# Tuning a helical minibinder against ribosomal protein S18-alanine N-acetyltransferase

The surface covered on this Bacillota enzyme spans a helix, several strands and nearby loops, with aromatic side chains set among charged ones. A 93-residue minibinder lay across it using two helices. All structures and binding outcomes here were computed, and none was measured.

Target: MTIEPLLKEDLDSIILLEQELYLKPWQKKDFLYELEENPFAYYFKMVDNQKIIGYMGFWITFDIAQITKISICKAYQGKKLSYILMQDLEKRVRLAHCKSLSLEVRISNQVAIHVYQKCGFKIETLRKDYYDNHEDAYLMVKELNGNDYFSDRNEL

Starting binder, the initial lead: MEEEEEADAFKAFIQALIIKKMQEMAELYRRLREKGDEEHAEKVRDIFNKMMKIYFKFFESDDLESYEEVYEELEELMEELKELEEEVEEEEQ

Mutations always refer to the binder, and each candidate was made from, and compared with, the current lead.

## 1. M22V and E38L

With M22V and E38L, predicted affinity decreased sharply. M22, on binder helix 1, had rested against target F40 and W59, while binder E38 had no stable contact. The candidate could not be placed reliably. Valine may have been too short to reach those rings.

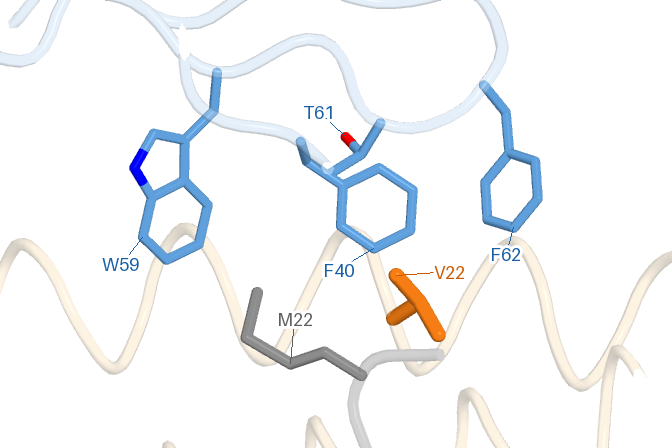
M22V near target F40 and W59, with the old side chain gray, the new one orange and target residues blue. In every panel, a dashed line is a polar contact in that particular model; only those that persist from model to model count as bonds in the text.

## 2. E42I and Y55M

Combining E42I and Y55M made the modelled interface deteriorate badly, leaving the binding mode uncertain. On binder helix 2, E42 had no lasting partner, but Y55 had touched target Y33 and W59 and hydrogen-bonded to E34. Methionine lacks both ring and hydroxyl, a plausible cause.

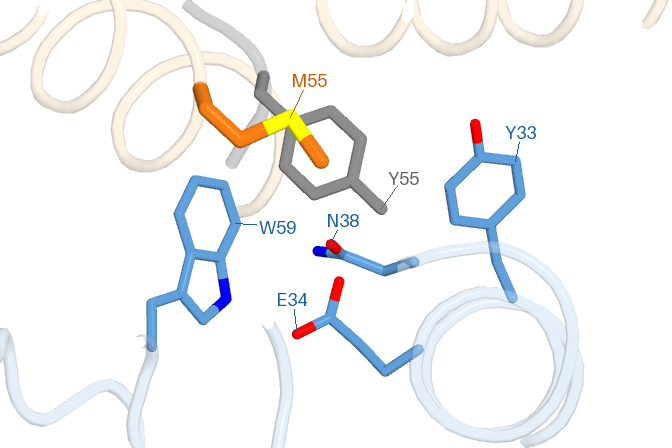
Y55M beside target Y33, E34 and W59.

## 3. A26M and N49D

The candidate with A26M and N49D was predicted to bind more tightly and became the current lead. Binder A26 had reached only target F62, whereas methionine also reached F40 and T61. Binder D49 lost the asparagine's hydrogen bond to target Q66. Better hydrophobic filling probably outweighed that loss, though neither mutation was tested alone.

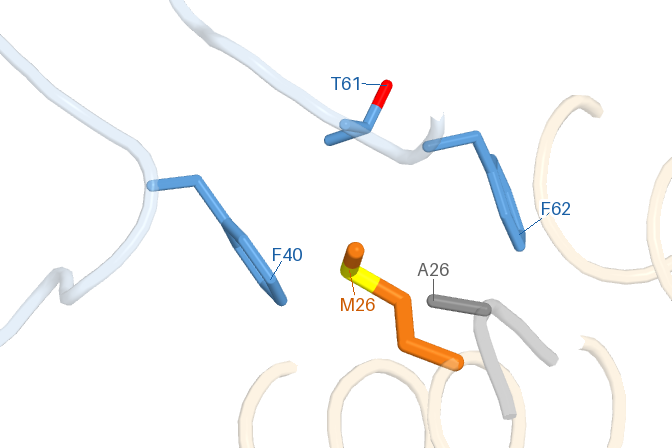
A26M among target F40, T61 and F62.

## 4. A16L and F56I

A16L with F56I brought a large decrease in predicted affinity, and no dependable placement. Binder A16 had just grazed target Y33, and binder F56 had lain against target W59 and T68. Leucine may have crowded the first site, or branched isoleucine fitted the second poorly.

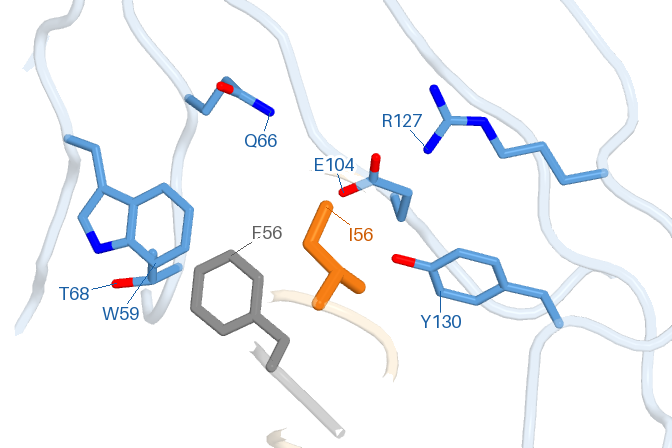
F56I near target W59, Q66 and T68.

## 5. M26S and Y55R

After M26S and Y55R, the binder was predicted to bind far more weakly, in no clear orientation. Serine likely gave up M26's hold on target F40, T61 and F62. Arginine could in principle pair with target E34, but lacks the ring that Y55 had set against target Y33 and W59.

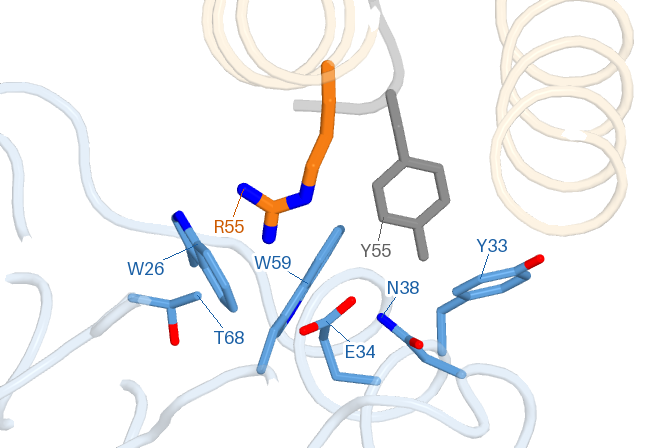
Y55R near target Y33, E34 and W59.

## 6. Q23F and F48V

Predicted affinity decreased with Q23F and F48V. Binder position 23 kept target P39 but lost F40, and position 48 kept target F62 but lost F40 and T61. Binder I19 gained a contact with target N38, apparently too little to offset the thinner coverage of F40.

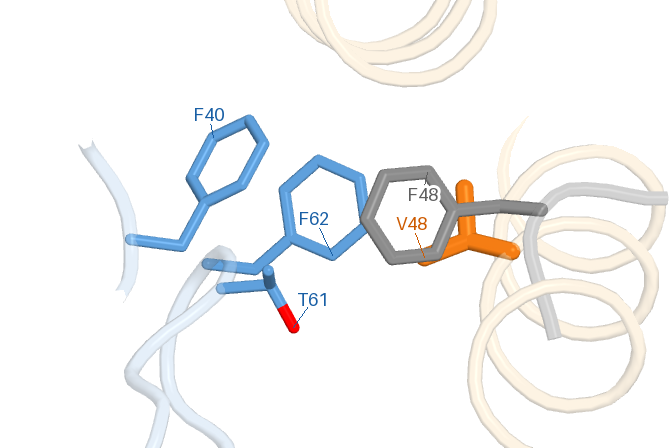
F48V beside target F40, T61 and F62.

## 7. M22F and F59R

M22F plus F59R caused a severe deterioration of the modelled interface, with no trustworthy arrangement. Binder M22 had met target F40 and W59, where a rigid ring may not fit. Binder F59 had covered target W26, D30 and E34, and the nearby acids evidently did not ensure success for arginine.

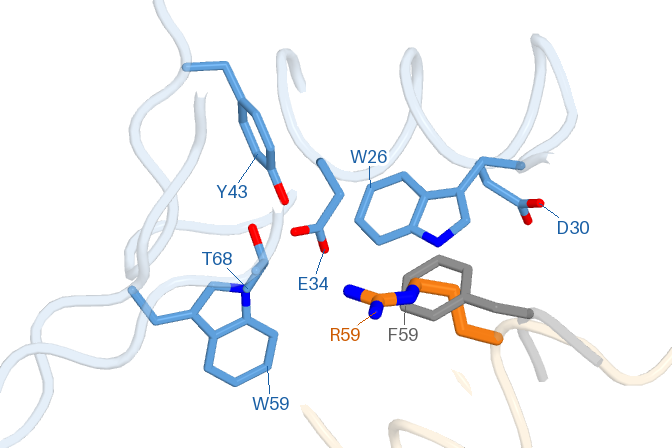
F59R overlaid on the earlier design's pose, near target W26, D30 and E34.

## 8. R45V and F59T

The R45V and F59T candidate was predicted to bind much more weakly and could not be positioned with confidence. Binder R45 had leaned on target F62 and formed a salt bridge with D63, which valine cannot make. Threonine was probably also too small to replace F59 against target W26.

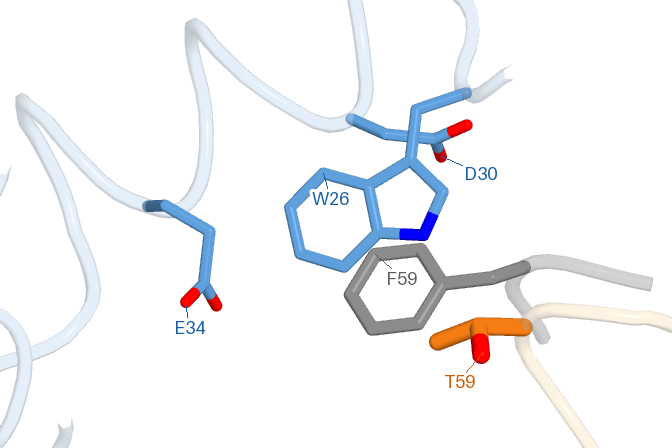
F59T near target W26, D30 and E34.

## 9. F48Y and F59I

For F48Y with F59I, predicted affinity decreased steeply, and the placement was unresolved. Tyrosine may have forced a hydroxyl into F48's site among target F40, T61 and F62. Isoleucine kept position 59 hydrophobic, but perhaps lacked the reach toward target W26.

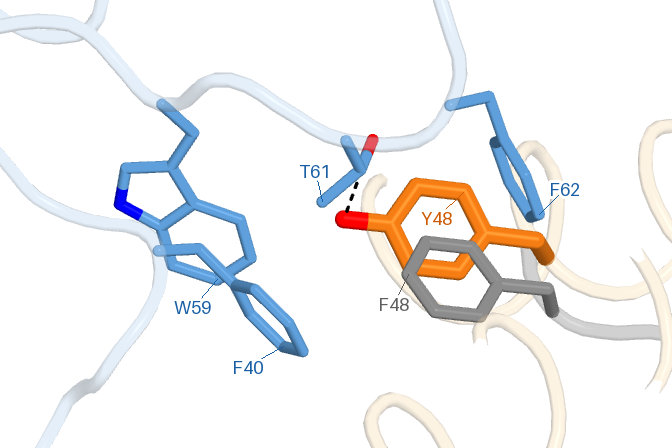
F48Y among target F40, W59, T61 and F62.

## 10. R45Y and Y55K

The modelled interface deteriorated greatly under R45Y and Y55K, yielding no reliable complex. Tyrosine could not reproduce R45's salt bridge to target D63. Lysine offered target E34 a positive charge, but no ring for target Y33 and W59. Either loss could have been responsible.

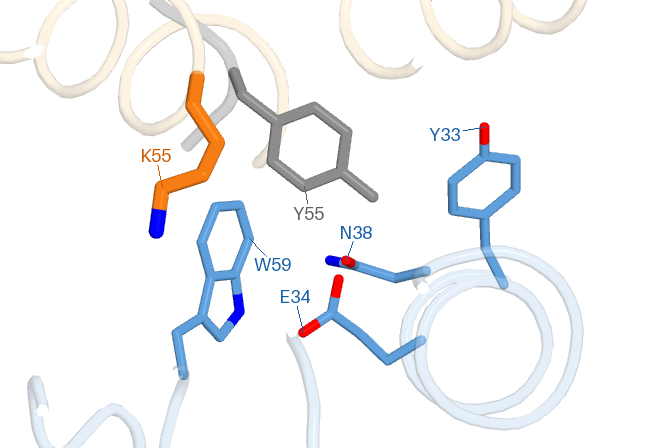
Y55K overlaid on the earlier design's pose, near target Y33, E34 and W59.

## 11. Y29K and F59V

Y29K and F59V gave a binder predicted to bind more weakly. Its new lysine still touched target F62, as the tyrosine had. Valine, however, only brushed target W26 and lost D30 and E34, making it the likelier cause. Elsewhere, binder F56 gained contact with target Q66 while binder M52 lost it.

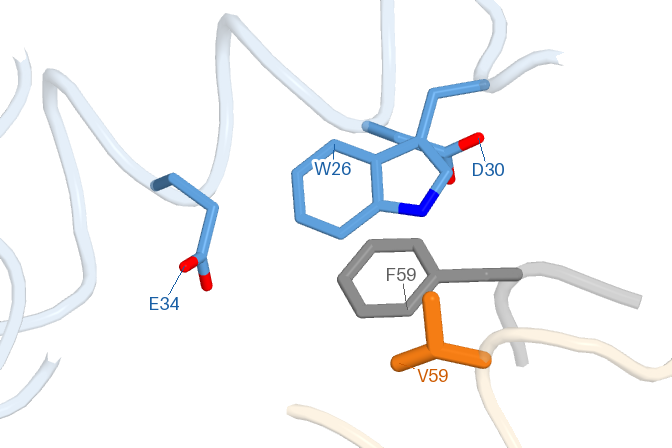
F59V beside target W26, D30 and E34.

## 12. F56M and F59M

Predicted affinity was essentially unchanged by F56M and F59M, so the current lead stayed. Binder M56 kept target W59 and T68, and binder M59 kept target W26, D30 and E34. A long, flexible hydrophobic chain apparently could stand in for either ring.

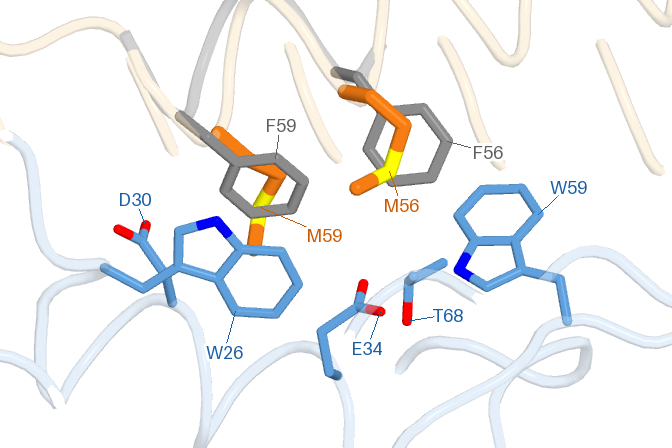
F56M and F59M against target W26, D30, E34, W59 and T68.

## 13. K11Q and F56M

With K11Q and F56M, the modelled interface held about level, and neither was kept. Binder K11 had formed a salt bridge with target D30 while sitting near the like-charged target K29. Glutamine traded both for a hydrogen bond to K29, perhaps an even exchange. Binder M56 again preserved the ring's contacts.

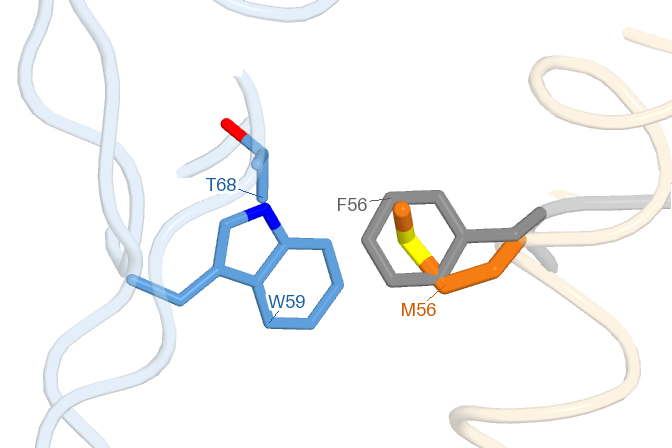
F56M beside target W59 and T68.

## 14. M52W and E60W

Introducing M52W and E60W decreased predicted affinity. Binder W52 retained target W59 and Q66 and added a hydrogen bond to Q66. Binder W60 met target W26, giving up E60's backbone hydrogen bond to target K24 and its like-charge contact with D132. These contacts do not clearly explain the decline.

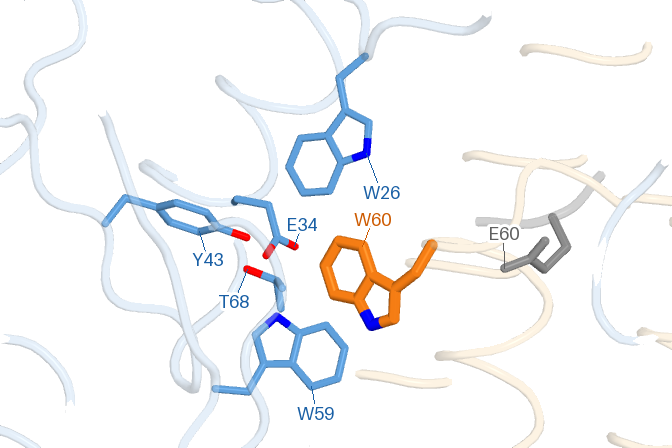
E60W near target W26, Y43 and W59, with the old binder overlaid on the new pose.

## 15. M52P and D62S

The candidate carrying M52P and D62S was predicted to bind far more tightly and became the current lead. Proline, in binder helix 2, kept target W59 but released Q66. In a binder loop, S62 lost the aspartate's faint contact with target Q27.

Binder E60 gained a salt bridge with target R106 and no longer sat close to the like-charged D132, while binder M26 lost target T61. Proline often bends helices and may have repositioned E60, although D62S could have contributed too.

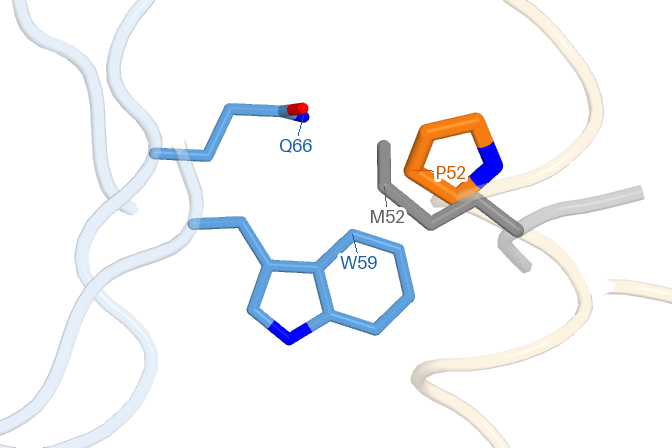
M52P near target W59 and Q66.

## 16. R45L and Y55R

R45L together with Y55R decreased predicted affinity drastically, leaving the complex ill-defined. Leucine removed the charge that paired with target D63. Arginine replaced a tyrosine that had hydrogen-bonded to target E34 and rested on W59. Both losses probably mattered.

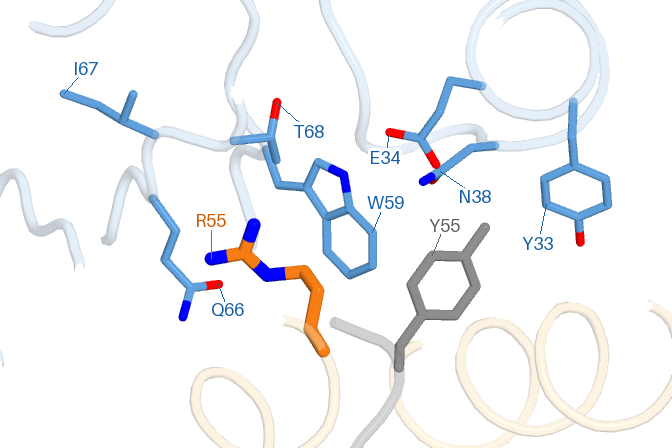
Y55R near target Y33, E34 and W59.

## 17. Y29F and P52H

The modelled interface deteriorated strongly with Y29F and P52H. Binder F29 still met target F62, and binder H52 touched target Q66 as well as W59. Binder I19 and M26 even gained target W59 and T61, respectively. Contacts alone do not explain the result, but losing a proline-dependent helix shape might.

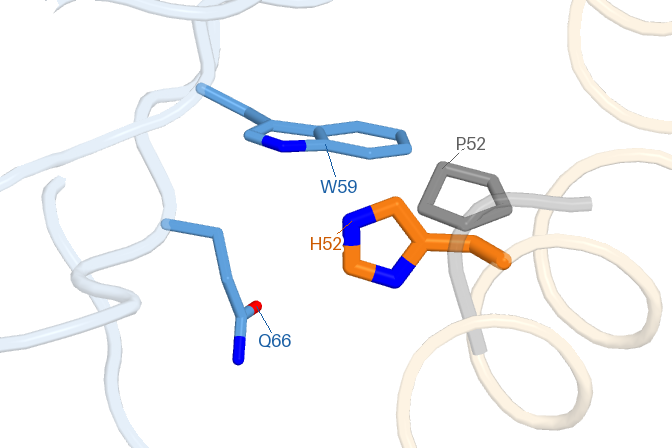
P52H beside target W59 and Q66.

## What this target wants from a binder

Candidate 15 was the best overall, carrying A26M, N49D, M52P and D62S. Its interface was confidently modelled, and it was predicted to bind far more tightly than the starting design.

Final binder: MEEEEEADAFKAFIQALIIKKMQEMMELYRRLREKGDEEHAEKVRDIFDKMPKIYFKFFESSDLESYEEVYEELEELMEELKELEEEVEEEEQ

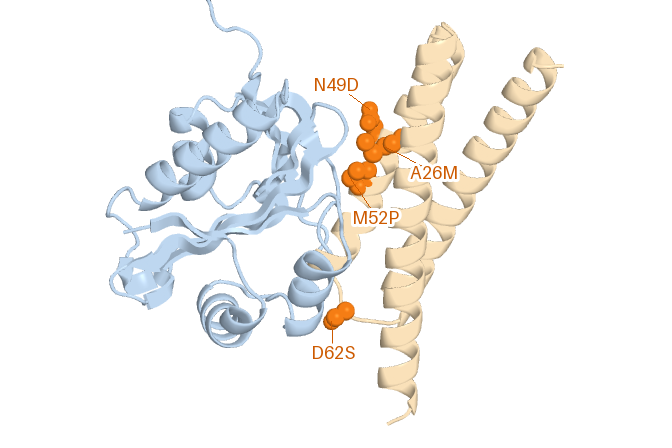
The final complex, with the target pale blue, the binder pale orange and side chains that differ from the start as orange spheres.

Because mutations came in pairs, single-position preferences are inferences. The predictions favor hydrophobic coverage of target F40, W59 and F62, supplied by binder I19, methionines at 22 and 26, and phenylalanine at 48. They favor tyrosine at binder 55, which touches target W59 while hydrogen-bonding to E34. At binder 56 and 59, facing target W59, T68 and W26, phenylalanine or methionine served.

Among charged residues, they favor binder R45 opposite target D63, and E60 within reach of target R106. Proline at binder 52, introduced alongside S62, accompanied the largest predicted gain.

The predictions argue against short or β-branched side chains at binder 22, 48, 56 and 59, against replacing Y55 or R45, and against positive charges at 55 or 59 merely because target acids lie nearby. Extra bulk at 52 added interactions, yet came with weaker predicted binding.